Mutations at the interface of a nanobody and a YlxR domain-containing protein

The surface this nanobody covered on the YlxR domain-containing protein consisted mainly of a glutamate-rich helix near the C terminus and a neighbouring strand and loop that mixed hydrophobic and charged side chains.

Target sequence: MQQQKQKKIPVRRCVGCNAQRPKRELVRVVRSPEGEISIDLRGKAPGRGAYLCPSAACLAKARKAKRLERTFEVPIPGEIYERLTEEIQCAEQSAKEATEHGE

Starting nanobody: EVQLVESGGGLVQPGGSLRLSCAASGFTFTHYNMGWFRQAPGQEREFVALILAFGYSTDYSDSARGRFTISRDNAKNTVYLQMNSLKPEDTGVYFCAAIRAYSWWDLALFAYWGQGTQVTVSS

All structures and binding effects here came from computation, not measurement. Numbering is sequential along each chain and follows no antibody scheme.

At the start, the nanobody's CDR2 lay between target I39, L41 and R42 and the helical stretch from R83 to C90. CDR1 and CDR3 met the same helix farther along, near S94, E97 and A98. Every mutation was in the nanobody, and each mutant was compared with the current lead, the best design up to that point.

F54A, in CDR2, raised predicted affinity greatly and became the current lead. The phenylalanine had rested against target E86 and C90, whereas alanine sat against E86 and E87 and hydrogen-bonded to E87 through its backbone. In CDR1, T28 gained a hydrogen bond to target E97, and H31 settled against Q93 and S94. Removing the ring probably let both loops fit the helix more closely.

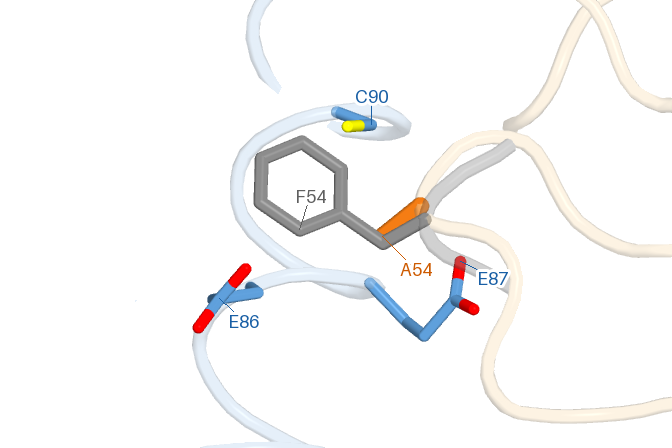
F54A beside target E86, E87 and C90, with the old side chain gray, the new one orange and target residues blue. Here and below, any dashes link polar atoms that lie close in one sampled model; the text follows the consensus of the predictions, so the two can differ.

T28N, in CDR1, left predicted binding essentially unchanged and was not kept. Asparagine only grazed target E97, where threonine had made a hydrogen bond, so that bond seemed to contribute little.

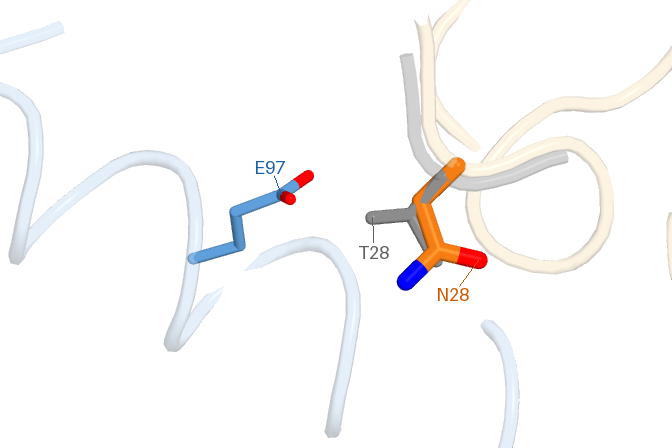
T28N beside target E97.

With G55N, in CDR2, predicted affinity fell steeply. The glycine backbone had hydrogen-bonded to target E87. The mutant could not be placed reliably on the target, so its contacts offered no explanation.

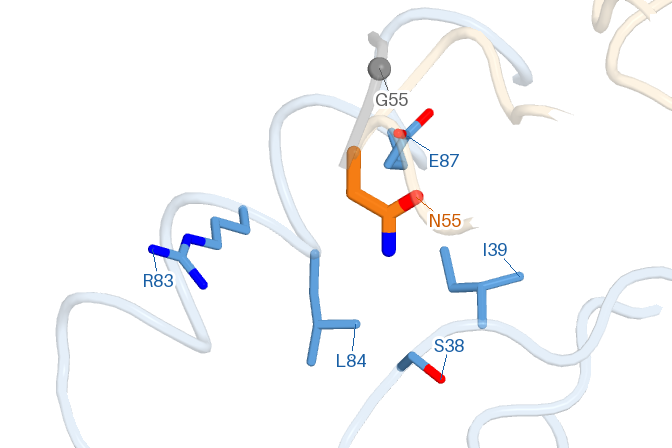
G55N laid onto the earlier design's pose, near target S38, I39, R83, L84 and E87.

D59E, in CDR2, made no real difference to predicted binding, and the lead stood. Glutamate preserved the salt bridge to target R42 and also reached L41. An acid of either length apparently served here.

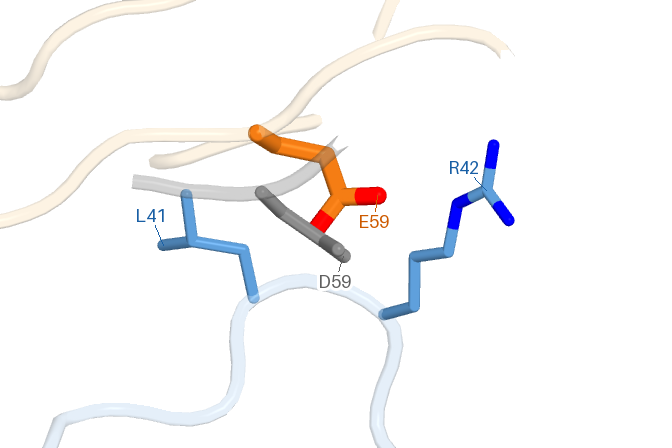
D59E beside target L41 and R42.

Predicted binding was greatly reduced by G55P. Proline made no lasting contact with the target, and the backbone hydrogen bonds to target E87 from both position 55 and nanobody A53 disappeared. Proline has no amide hydrogen to donate, but asparagine has one and also fared badly. The shared cause may have been a turn that needed glycine's small size or unusual backbone angles.

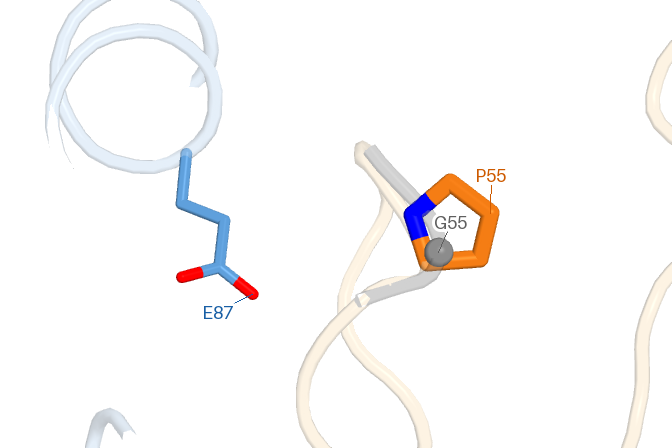
G55P beside target E87.

A53W, in CDR2, lowered predicted affinity sharply. Alanine had touched target C90 and bonded to E87 through its backbone. Tryptophan spread over E86, E87 and C90, but CDR1 lost contacts with Q93, S94 and E97. The ring's local gains seemed to come at the neighbouring loop's expense.

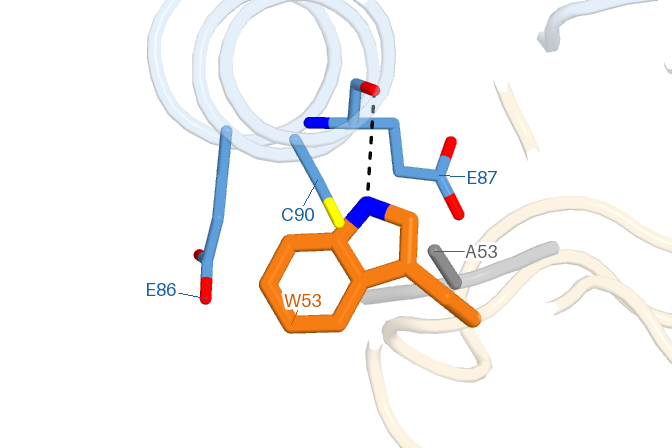
A53W beside target E86, E87 and C90.

R100F, in CDR3, reduced predicted binding. Arginine had hydrogen-bonded to target S94, lain against A98 and formed salt bridges with E97 and E103. Phenylalanine merely leaned on E103, and an uncharged ring was probably a poor partner for this acidic patch.

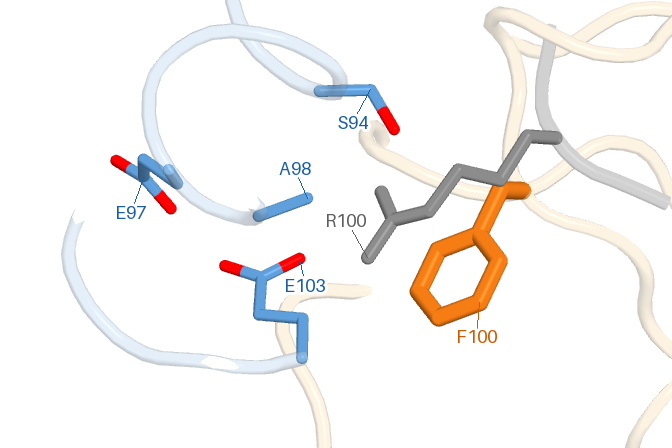
R100F beside target S94, E97, A98 and E103.

Predicted affinity also fell with Y56G, in CDR2. The backbone hydrogen bond to target E87 survived, but the tyrosine's contact with R83, E86 and E87 was gone, as was its hydrogen bond to E86. A broad ring with a polar tip appeared well suited to covering these long, charged side chains.

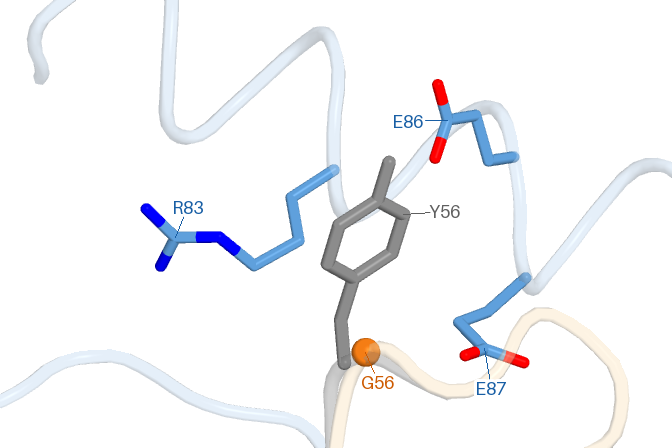
Y56G beside target R83, E86 and E87.

H31K, in CDR1, caused a large drop in predicted affinity. Lysine lay against target Q93, S94 and E97 as histidine had, and replaced the hydrogen bond to E97 with a salt bridge. Those contacts did not explain the drop. Nanobody T28, A53 and R100 all lost hydrogen bonds, however, suggesting a poorer fit along the helix despite the complementary charge.

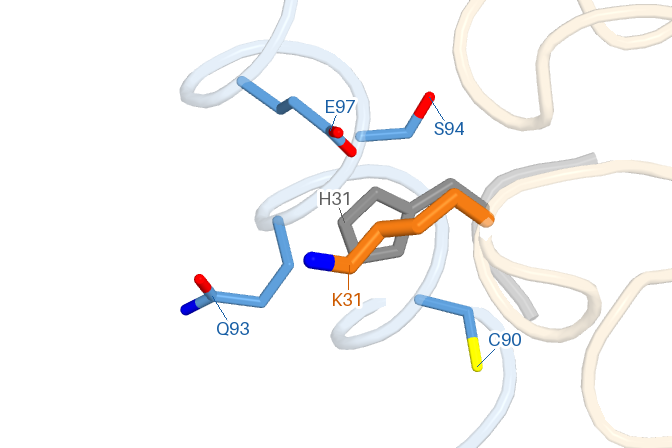
H31K beside target C90, Q93, S94 and E97.

With L50W, in CDR2, predicted binding stayed about level, and leucine was retained. Tryptophan extended the contact from target L41 to R42, while nanobody Y60 lost its backbone hydrogen bond to R42. Gains and losses may have cancelled.

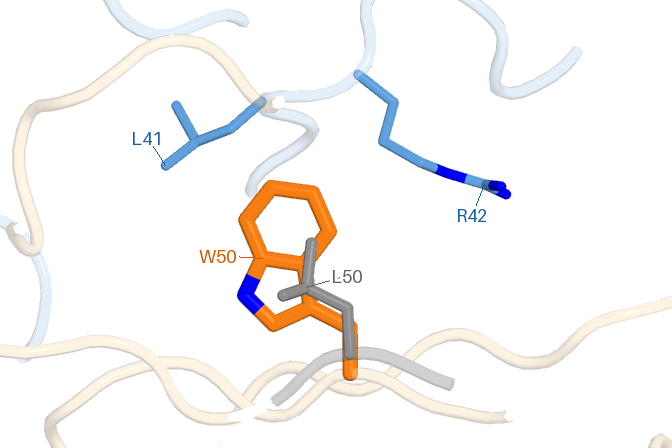
L50W beside target L41 and R42.

R100Y lowered predicted affinity. Tyrosine only brushed target S94 and lacked arginine's salt bridges to E97 and E103. Even with a hydroxyl, an aromatic ring seemed ill suited to this position.

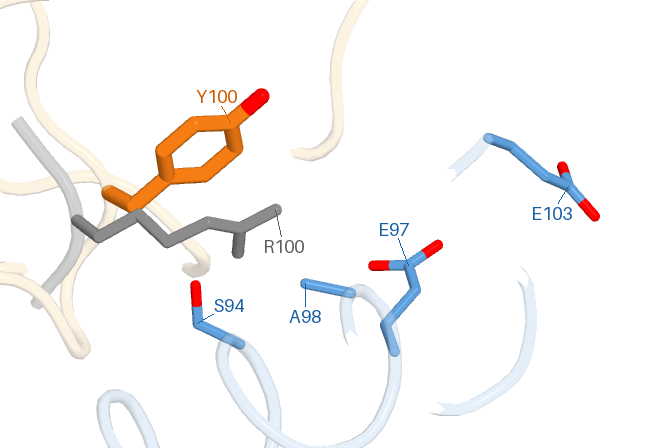
R100Y beside target S94, E97, A98 and E103.

A53R left predicted affinity about where it was and was not carried forward. Arginine exchanged alanine's contacts with target E87 and C90 for a hydrogen bond to the E86 backbone, and the nanobody shifted on the target. CDR1 lost contacts, while nanobody S57 gained them with target I39 and E87. A similar trade had accompanied tryptophan, so neither these contacts nor size alone explained the difference. Perhaps a flexible chain was easier to accommodate than a rigid ring.

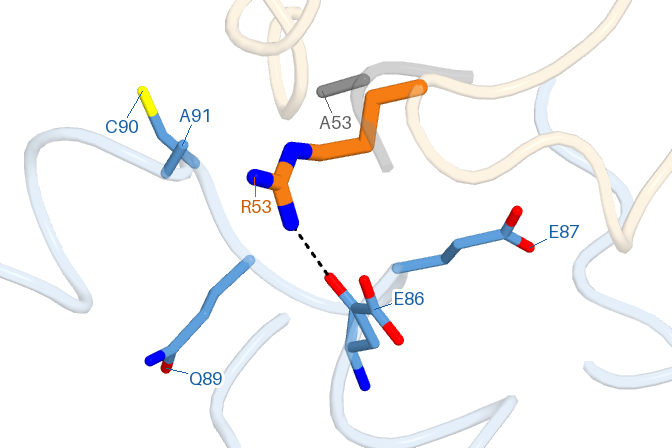
A53R beside target E86, E87, Q89, C90 and A91.

Predicted binding was reduced by D59I. Isoleucine touched target L41 and R42, just as glutamate had, but could not form the salt bridge to R42. Since both acids fared alike, negative charge was the likely asset at this position.

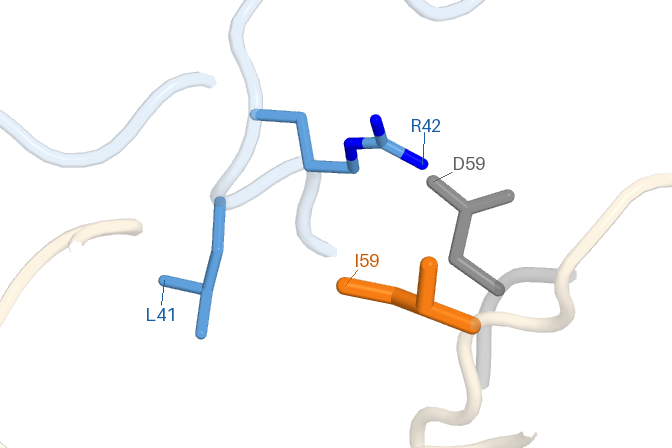
D59I beside target L41 and R42.

With A101W, in CDR3, predicted affinity fell a long way. Alanine had nestled against target A91, with a backbone hydrogen bond to S94. Tryptophan made only glancing contact with L41 and S94, and nanobody H31 also lost its hold on S94. There was probably too little room for the ring beside the helix.

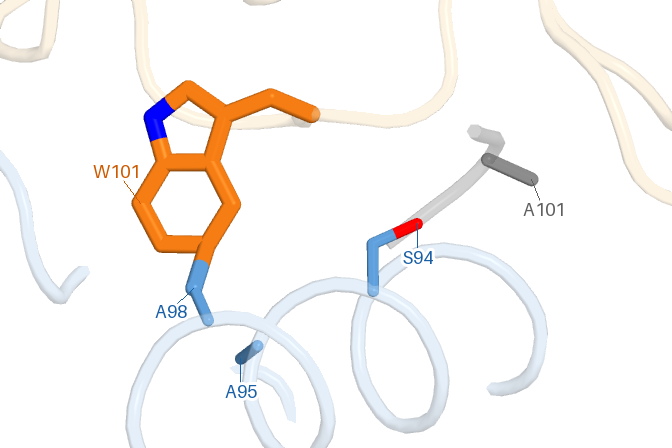
A101W near target S94, A95 and A98, with the old binder laid onto the new pose.

W104R, in CDR3, improved predicted binding, making F54A/W104R the current lead. Tryptophan had contacted target K23, R24, R28 and G43, whereas arginine touched only R24. A smaller footprint beside a like charge did not explain the gain. The tryptophan had changed partners in several earlier mutants, so it may never have had a well-fitting site.

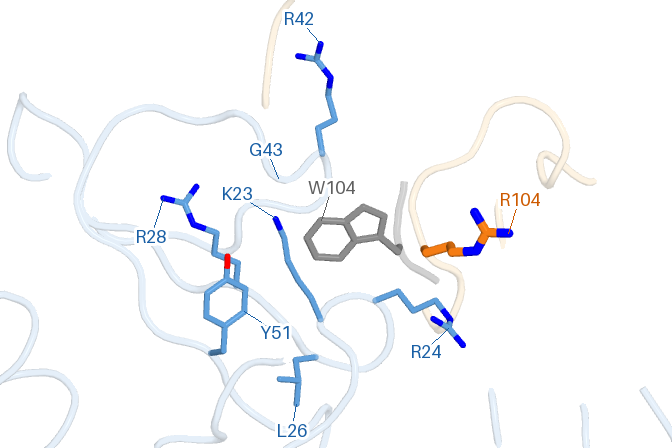
W104R among target K23, R24, R28, R42 and G43.

R100K had no appreciable effect on predicted binding, and arginine stayed. In this lead, R100 made only a salt bridge to target E103, which lysine gave up for a faint contact with S94. Set beside the aromatic mutants of the previous lead, this suggested that a flexible, positive side chain mattered more than any particular bridge.

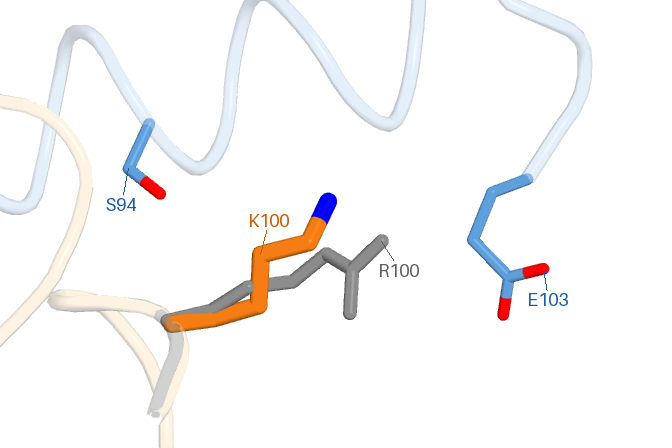
R100K beside target S94 and E103.

Predicted affinity rose with L52S, in CDR2, and the mutation joined the current lead. Leucine had lain against target I39, L41 and E87. Serine kept the L41 contact and hydrogen-bonded to E87, while nanobody T28 regained its bond to target E97. A small hydroxyl group probably suited the E87 carboxylate better than a hydrocarbon did.

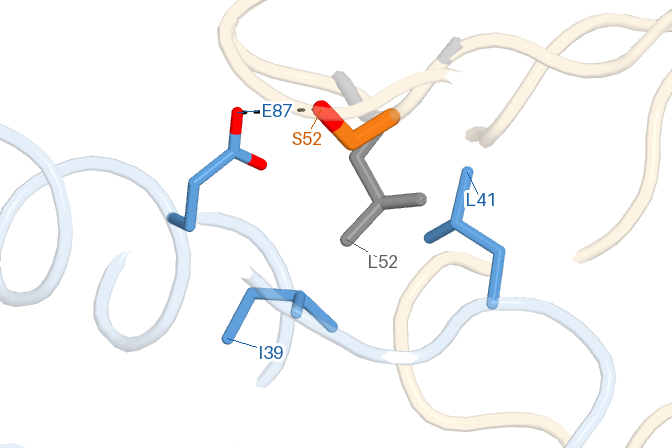
L52S beside target I39, L41 and E87.

The best design overall was F54A/W104R/L52S, with a confidently modelled interface and predicted binding far better than that of the starting nanobody.

Final sequence: EVQLVESGGGLVQPGGSLRLSCAASGFTFTHYNMGWFRQAPGQEREFVALISAAGYSTDYSDSARGRFTISRDNAKNTVYLQMNSLKPEDTGVYFCAAIRAYSRWDLALFAYWGQGTQVTVSS

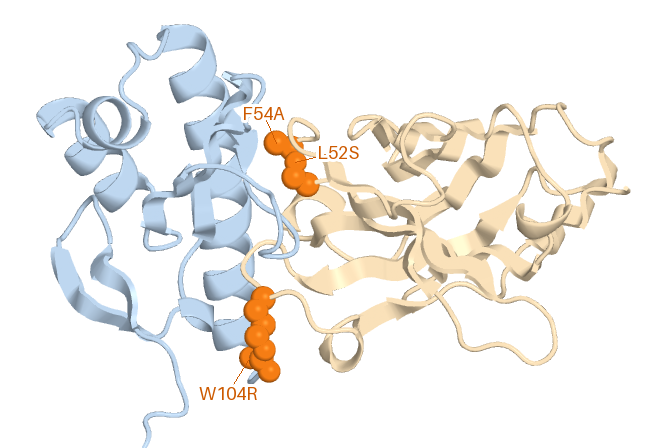
The whole final complex, with the target pale blue, the nanobody pale orange and the side chains that differ from the start as orange spheres.

For this target, the predictions favored a compact CDR2 gathered around target E87, with serine at 52, alanine at 54, glycine at 55 and backbone hydrogen bonds from positions 53 to 56. Beside that turn, they favored tyrosine at 56 covering target R83 and E86, and an acid at 59 facing target R42. Farther along the helix, the preferred side chains were histidine at 31 against target S94 and E97, a positive residue at 100 near E97 and E103, and a small alanine at 101 against A91. Arginine was preferred to tryptophan at 104, for reasons that remained unclear.

Nanobody positions 28 and 50 tolerated the replacements tried, and position 53 tolerated arginine. The changes to avoid, by these predictions, were large rings at 53, 54, 100 or 101, lysine at 31, and loss of the glycine at 55, the tyrosine side chain at 56 or the negative charge at 59.